A binder for a site built largely from β-strands faces a chemical problem: aromatic, greasy and charged side chains lie close together, and covering the first two must not leave the charges stranded without water or a partner. The target here was a DUF402 domain-containing protein from a Chloroflexota bacterium, and the binder was a 120-residue nanobody. Nothing was measured in a laboratory, and every structure and outcome came from computation.

Target sequence: MYPIVRVQKLIPDGSVWQRYRAYRLPDVHGVARVYGPAGTRWWNPLGGWVTRTPGISLFHPGHPFVISCHGPDDDKRFYIDIVRASTVGGDLIEYLDLYLDVMIDSARSVSEKDEQHLHRLDAAEQAFVRRARDDVRARIAARDPLFDPGSEYFALPAEAKLLEAVPD

Starting nanobody: EVQLVESGGGLVQPGGSLRLSCTTSTSYFRIYTMGWYRQAPGKQRELVASITSSGKTKYADSMKGRFTISRDNARNTVFLEMNNLTTEDTAVYYCNAEFIFDPEPPEEYWGQGTQVTVSS

A model of the two together, with the target as the first chain:
């Protein structure tokens, strides 16, 4: 029913840092949506891991971020990667991660992670990352639907809930 | 790497109280779920209590009502208040920090432990 897509997170040296396979859902307002059931296997050069909860990730070439919403219905949480670029193809989605991450817990408390790695970027890229982070925080405060687990961006069709994690 | 340092253990009489503390080395303390585990001689390590970044707590059934977990994010410290202690509470108590936040890989760190001995 839903096509399988490959998702690849790149880092600034151009290498693939993380990758996984998941289901492509119908777009919402031009935003690509990818569904990973619980047990979706992610890979990095240090090995692999599996997700513990189902999640939907959002991708759009115009966003300086990639949004992932995971958790059971009563404990949804957000992990937001700050990115330079996303490309959304039919069978491949890639994005360039610029280290800084923003997190929203189920109580809507906002935290940041990996800010110490920003020094690896030149001054122009650091400024871009800080502007994107500020934009994310402003949108969260304004209750932008992209960061609302109840919005149509995160609606999961009933038949999709029956899908198993994509096999390796 | 996150380093965890426990303190507050020692010898206490039955019915007594102790307060354990665990301080972390990371400036990112608030993103971790913090926990206390214990291991008595010859037994498996068991959960005592945990507290999430938002303050949601979980207790093993046998500790509920006697033990209280709390955290001070400004001081990067988690506490375990232990009251009405019995000899069955004698164990090494370990601090634990977990980052389990899909889709990211999980992280887990352990302290070296602090001995609690309940003896008359």
């Amino acid at each position: 029913m839903y096509p399988i897509v490959r998702v690849q997170k790149l880092i600034p040296d151009g290498s693939v840092w993380q990758r996984y396979r998941a289901y492509r859902l119908p777009d919402v307002h031009g935003v690509a949506r990818v569904y990973g059931p619980a047990g979706t296997r992610w890979w990095n050069p240090l090995g692999g891991w599996v997700t513990r909860t189902p999640g939907i990730s959002l991708f759009h070439p115009g966003h300086p971020f990639v949004i992932s919403c995971h958790g059971p219905d009563d404990d949804k949480r957000f992990y937001i990667d700050i990115v330079r670029a996303s490309t959304v193809g039919g069978d491949l989605i890639e994005y360039l991660d610029l280290y800084l991450d923003v997190m929203i817990d189920s109580a809507r408390s906002v935290s940041e992670k990996d800010e110490q790695h920003l020094h690896r970027l030149d001054a122009a890229e650091q400024a871009f990352v800080r502007r994107a982070r500020d934009d994310v925080r402003a949108r969260i405060a304004a209750r932008d639907p992209l960061f609302d687990p109840g919005s149509e961006y995160f609606a999961l069709p009933a038949e999709a809930k029956l899908l198993e994690a994509v096999p390796d | 790497e996150v380093q965890l340092v426990e303190s507050g253990g020692g010898l206490v009489q039955p019915g007594g109280s102790l307060r354990l503390s665990c301080t972390t080395s990371t400036s990112y303390f608030r993103i971790y779920t913090m926990g206390w585990y214990r291991q008595a001689p010859g037994k498996q390590r068991e959960l005592v209590a945990s507290i999430t970044s938002s303050g949601k707590t979980k207790y093993a059934d046998s500790m509920k009502g006697r033990f209280t977990i709390s955290r001070d994010n400004a001081r990067n410290t988690v506490f375990l208040e232990m009251n009405n202690l019995t000899t069955e509470d004698t164990a090494v108590y370990y601090c634990n920090a977990e980052f389990i936040f899909d889709p990211e890989p999980p992280e887990e760190y352990w302290g070296q432990g602090t001995q609690v001995t309940v003896s008359s």

Residues are numbered sequentially along each chain, without an antibody scheme. The long CDR3 loop supplied most of the starting interface. Each step edited the parent sequence, the best binder design up to that point.

The first step changed Glu104 to Lys in CDR3. The glutamate had formed a salt bridge with the target's Lys9 and a hydrogen bond with its Tyr79, but lay near its Asp81. With this edit, the binder was predicted to grip about as well as before. Lysine paired with the target's Asp101 and Glu115 while approaching Lys9, so the mixed charges apparently offered either sign a compromise. The parent stayed.

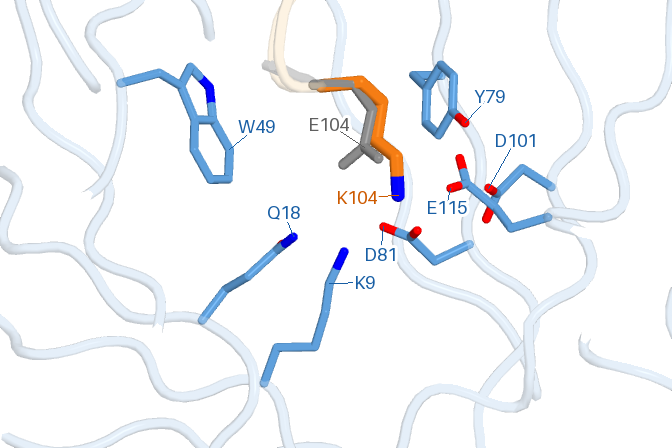
Glu104 to Lys near the target's Lys9, Tyr79, Asp101 and Glu115, with the old side chain gray, the new one orange and target residues blue. In every panel, a dashed line is a polar contact in that particular model; only those that persist from model to model count as bonds in the text.

Next came Ser54 to Thr in CDR2, with Phe99 to Trp and Phe101 to Tyr in CDR3. Ser54 had no steady partner, Phe99 lay against the target's Met103 and Lys113, and Phe101 against its Arg77, Phe78, Tyr79 and Met103. Versus the parent sequence, the variant was an equally good binder in the prediction. Thr54 reached the target's Asp105 and Ala107, Trp99 covered its Tyr79 and Met103, and Tyr101 kept only Arg77, adding a hydrogen bond. Gains and losses may have cancelled, and nothing was kept.

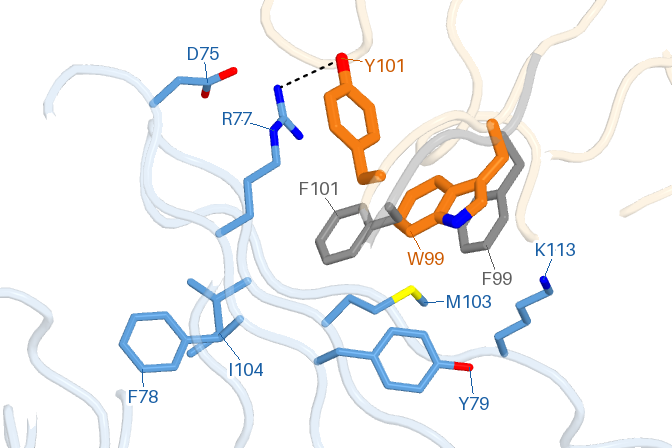
Phe101 to Tyr and Phe99 to Trp beside the target's Arg77, Phe78, Tyr79 and Met103.

The unpartnered binder residue was then edited alone, Ser54 to Tyr. With tyrosine in place, modelled binding was essentially unchanged. The ring only grazed the target's Asp75, Asp105 and Ser106, probably burying too little to matter.

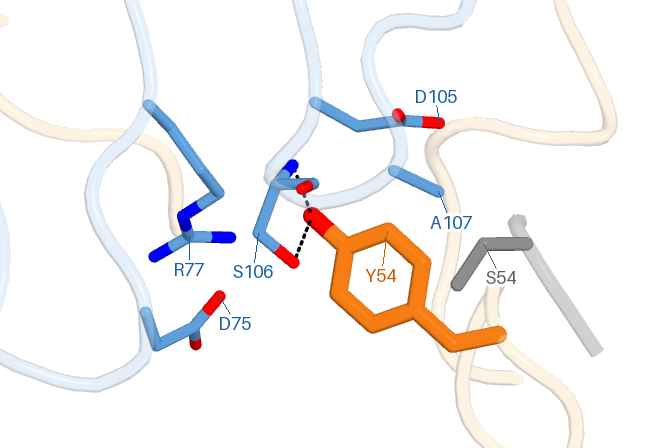
Ser54 to Tyr near the target's Asp75, Asp105 and Ser106.

The fourth step changed Pro105 to Val and Pro106 to Trp, both CDR3 prolines having rested on the target's Trp49. The predicted grip became far worse, and the variant could not be placed reliably. Proline restricts the backbone and stacks well on aromatic rings, so loop shape or stacking may have suffered.

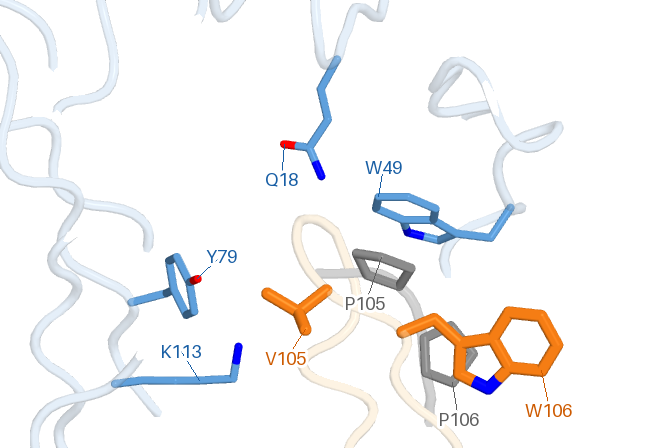
Pro105 to Val and Pro106 to Trp by the target's Trp49.

Then came Pro103 to Glu in CDR3. This proline had nestled among the target's Trp42, Ser68, His70 and Tyr79, with a backbone hydrogen bond to Trp49. Versus the parent, the variant was predicted to be the stronger binder. Glutamate kept that packing and hydrogen-bonded to the target's His70, while its backbone now bonded to Gln18. Elsewhere, the binder's Glu98 gained a salt bridge to the target's Arg52, and Glu104 lost its bridge to Lys9. A polar partner for histidine and a resettled loop plausibly both helped. This became the parent sequence.

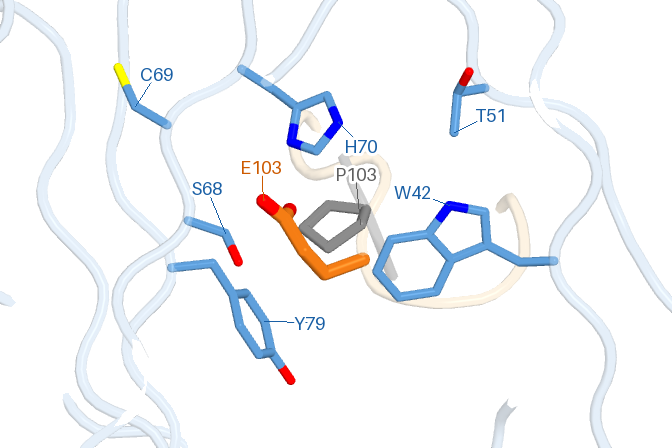
Pro103 to Glu among the target's Trp42, Ser68, His70 and Tyr79.

The sixth step changed Ser54 to Asn, the serine by now hydrogen-bonding to the target's Ser106 and touching Ala107. With asparagine in place, computed binding stayed about the same. The hydrogen bond survived, suggesting that either small polar residue served, and the parent was retained.

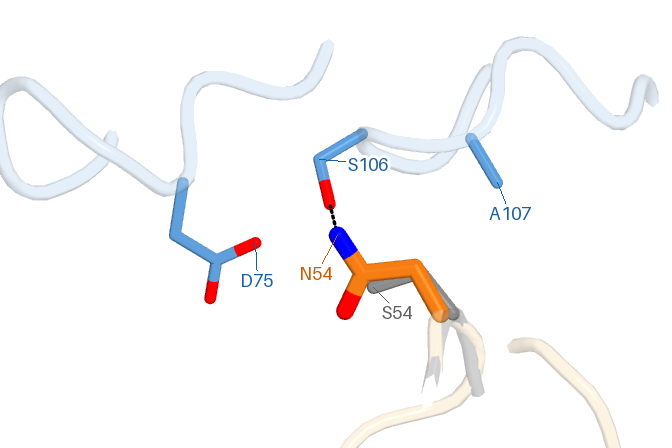
Ser54 to Asn next to the target's Ser106 and Ala107.

Arg30 to Thr in CDR1 was then combined with Ser53 to Arg in CDR2. Arg30 had formed a salt bridge with the target's Asp105 and a hydrogen bond with Ser109, and Ser53 had also bonded to Asp105. With these edits, the binder was expected to grip worse. Thr30 made only glancing contact, Arg53 took over the salt bridge, and the binder's Ser54 lost its hydrogen bond. Supplying the charge from another loop apparently did not make up the losses.

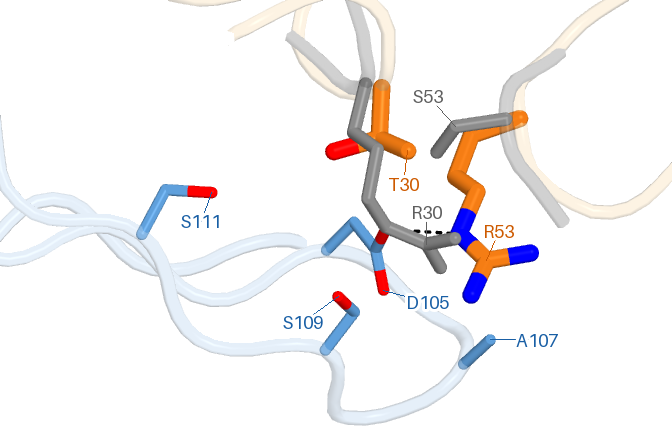
Ser53 to Arg and Arg30 to Thr around the target's Asp105 and Ser109.

The eighth step combined Ser53 to Asn, Ile100 to Leu and Phe101 to Leu. Ser53 had bonded to the target's Asp105, Ile100 had held Arg77 through packing and a backbone hydrogen bond, and Phe101 had filled the patch around Phe78. Against the parent, this was a far weaker binder in the model, with no trustworthy arrangement on the target. This step alone could not assign the blame.

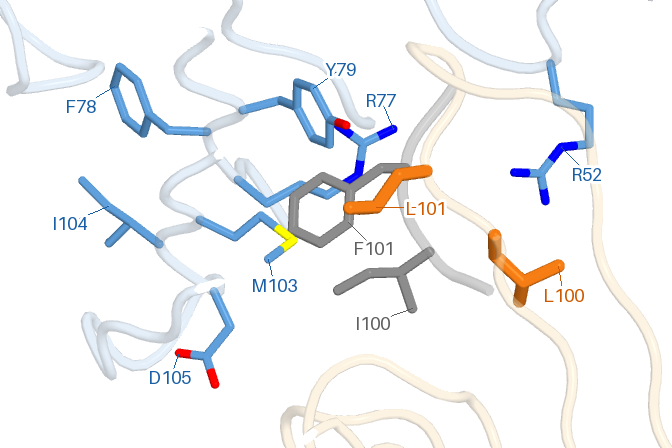
Phe101 to Leu and Ile100 to Leu near the target's Arg77, Phe78 and Tyr79.

Phe101 to Leu was then made alone, removing the ring that touched the target's Arg77, Phe78, Tyr79 and Met103. With leucine in place, predicted binding was again far worse and the placement uncertain, so this edit sufficed to explain the previous result. Leucine is hydrophobic too, but the patch probably needed a broad, flat ring, which tyrosine had earlier preserved.

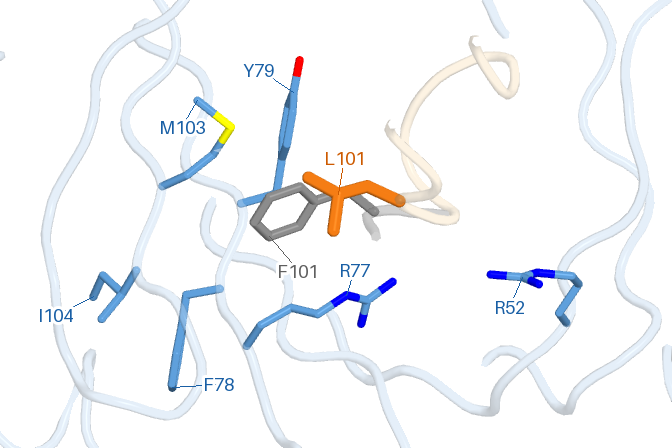
Phe101 to Leu facing the target's Arg77, Phe78, Tyr79 and Met103.

The tenth step made Tyr28 to Val in CDR1, Glu98 to Tyr and Phe101 to Ser. Tyr28 had leaned on the target's Lys113, Glu98 had paired with its Arg52, and Phe101 had occupied the same aromatic patch. The computed grip was far worse, and no dependable complex emerged. Losing the ring at 101 was the likeliest cause, though the lost salt bridge could have contributed.

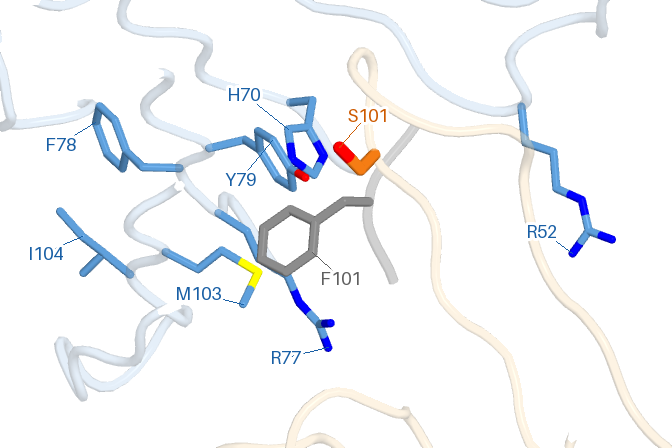
Phe101 to Ser with the target's Arg77, Phe78, Tyr79 and Met103.

Arg30 to Glu and Asp102 to Phe followed. Arg30 had paired with the target's Asp105, while Asp102 in CDR3 had formed a salt bridge with its Arg52 and hydrogen bonds with the Arg52 and Thr53 backbone and the Thr53 side chain. Versus the parent, the variant was predicted to be much weaker, and its position was unresolved. Glu30 would face a like charge, and phenylalanine cannot replace a carboxylate's hydrogen bonds, so either edit could have been responsible.

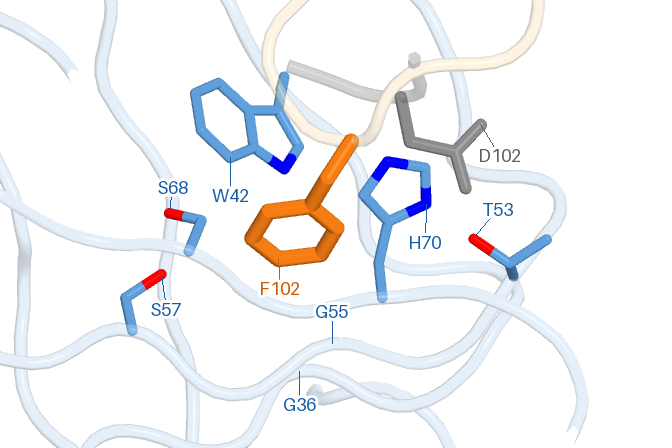
Asp102 to Phe near the target's Trp42, Thr53 and His70.

The twelfth step changed Thr52 to Ile in CDR2 and Phe99 to Tyr. The threonine had just brushed the target's Asp75, and Phe99 had made a backbone hydrogen bond to its Arg52. With both in place, modelled binding improved. Ile52 settled against Asp75, and Tyr99 kept the backbone bond while adding a hydrogen bond to the target's Lys113. Either modest addition might explain the gain, and both entered the parent sequence.

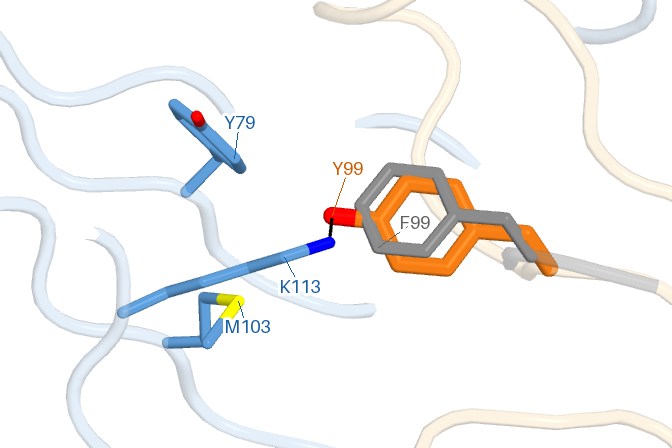
Phe99 to Tyr near the target's Tyr79, Met103 and Lys113.

Next were Ile31 to Trp in CDR1, Asp102 to Glu and Glu107 to Asp. Ile31 had touched the target's Met103, Asp102 had held its Arg52 and Thr53, and Glu107 in CDR3 had paired with its Lys113. With these edits, the binder was predicted to grip better. Trp31 spread across the target's Met103, Ser111 and Lys113 and hydrogen-bonded to Ser111. Glu102 preserved the hydrogen bonds without the salt bridge, and Asp107 had no steady partner. The broader coverage by tryptophan was a plausible, though not isolated, cause. All three were carried forward.

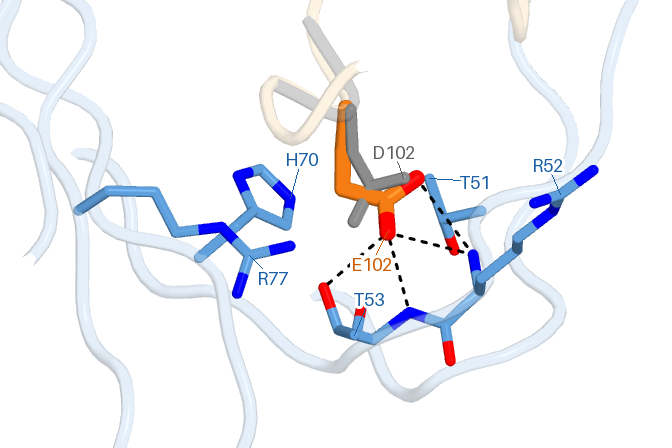
Asp102 to Glu beside the target's Thr51, Arg52, Thr53 and His70.

The fourteenth step combined Ile52 to Thr, Lys56 to Trp and Pro106 to Leu. Ile52 had contacted the target's Asp75, Lys56 in CDR2 had bonded to its Asp74 backbone, and Pro106 had rested on its Trp49. Relative to the parent, this was a far weaker predicted binder, lacking a credible docked position. Earlier parents had tolerated Thr52, so suspicion fell more on the other edits.

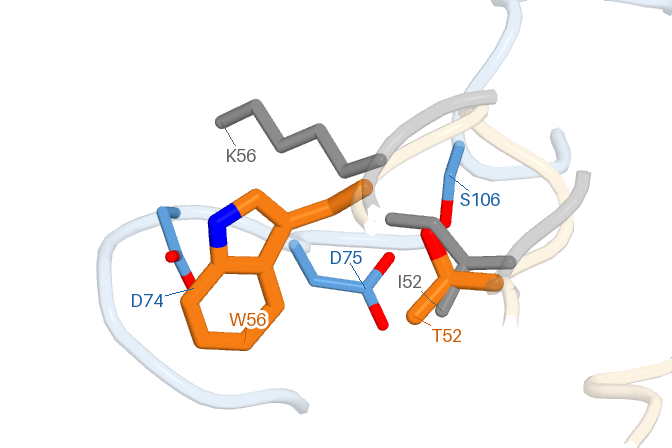
Ile52 to Thr and Lys56 to Trp, laid onto the earlier design's pose, near the target's Asp74 and Asp75.

Then came Ile52 to Ala, Ile100 to Leu and Glu104 to Arg. The isoleucines had touched the target's Asp75 and its Arg77 and Asp105, respectively, while Glu104 now bonded to its Tyr79 and paired with Lys113. With these in place, computed binding fell sharply and no reliable structure resulted. Lysine had been tolerated at 104 in an earlier parent, so charge reversal was not an obvious explanation, and the cause remained open.

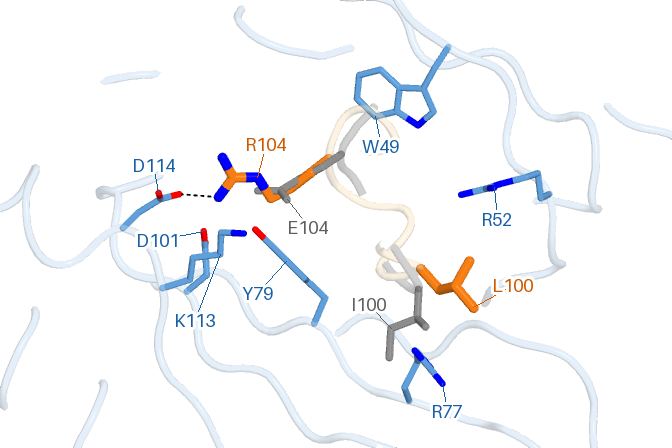
Glu104 to Arg and Ile100 to Leu near the target's Arg77, Tyr79 and Lys113.

The sixteenth step was Trp31 to Tyr, replacing the indole that covered the target's Met103, Ser111 and Lys113. With this edit, the binder was expected to grip worse. Tyrosine kept the Ser111 hydrogen bond but packed only against Met103, and other binder residues lost contacts too. The larger ring's coverage therefore seemed to matter.

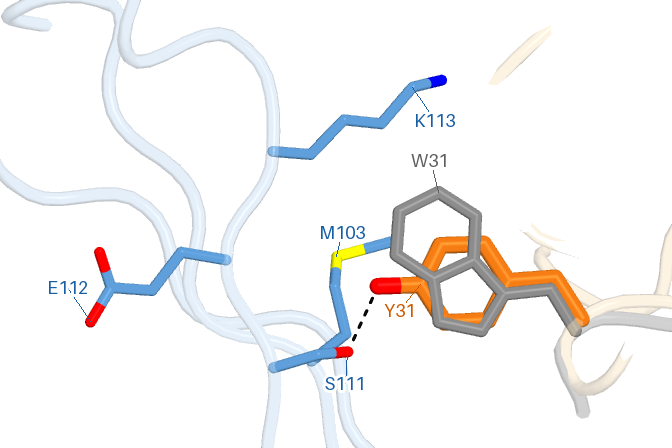
Trp31 to Tyr against the target's Met103, Ser111 and Lys113.

Arg30 to Trp was then paired with Glu103 to Met. Arg30 had formed its salt bridge with the target's Asp105, and Glu103 had hydrogen-bonded to its His70. Versus the parent, the variant was the weaker binder in the prediction. Trp30 touched more of the target and Met103 of the binder filled the same pocket, but both polar links vanished. Extra nonpolar contact apparently did not repay their loss.

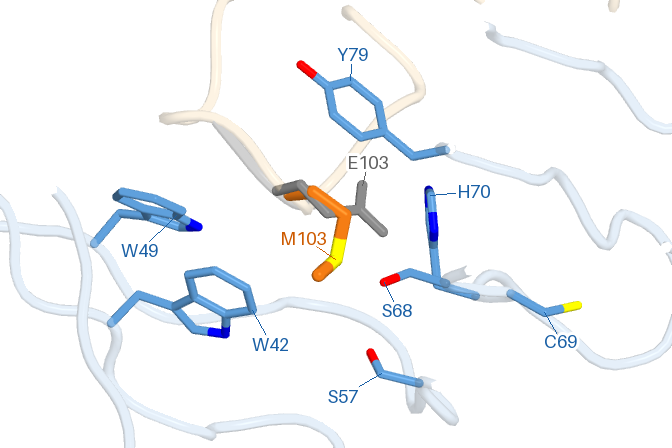
Glu103 to Met among the target's Trp42, Ser68, His70 and Tyr79.

The best design was thus the product of step thirteen, carrying Ile31 to Trp, Thr52 to Ile, Phe99 to Tyr, Asp102 to Glu, Pro103 to Glu and Glu107 to Asp. It was predicted to bind far better than the start, with a confidently modelled interface, although Tyr99 no longer showed a steady contact there.

Final nanobody: EVQLVESGGGLVQPGGSLRLSCTTSTSYFRWYTMGWYRQAPGKQRELVASIISSGKTKYADSMKGRFTISRDNARNTVFLEMNNLTTEDTAVYYCNAEYIFEEEPPDEYWGQGTQVTVSS

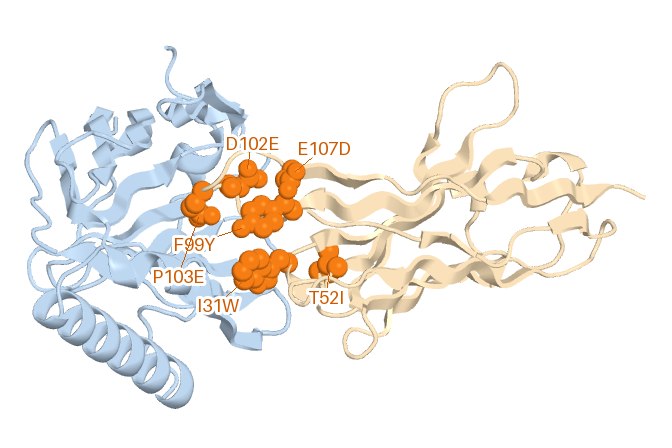
The whole final complex, with the target pale blue, the binder pale orange and side chains that differ from the start as orange spheres.

For this target, the predictions favored an interface centred on CDR3: an aromatic ring at binder position 101 against the target's Phe78, Tyr79 and Met103, a carboxylate at 102 for its Arg52 and Thr53 backbone, and glutamate at 103 for its His70. In CDR1, they favored tryptophan at 31. Less directly, they supported Arg30 facing the target's Asp105 and prolines at 105 and 106 over its Trp49. Binder position 54 tolerated several side chains, and 104 accepted either charge in the starting design. The predictions argued against removing the ring at 101, shrinking the one at 31, and probably against trading paired polar groups for greasy bulk.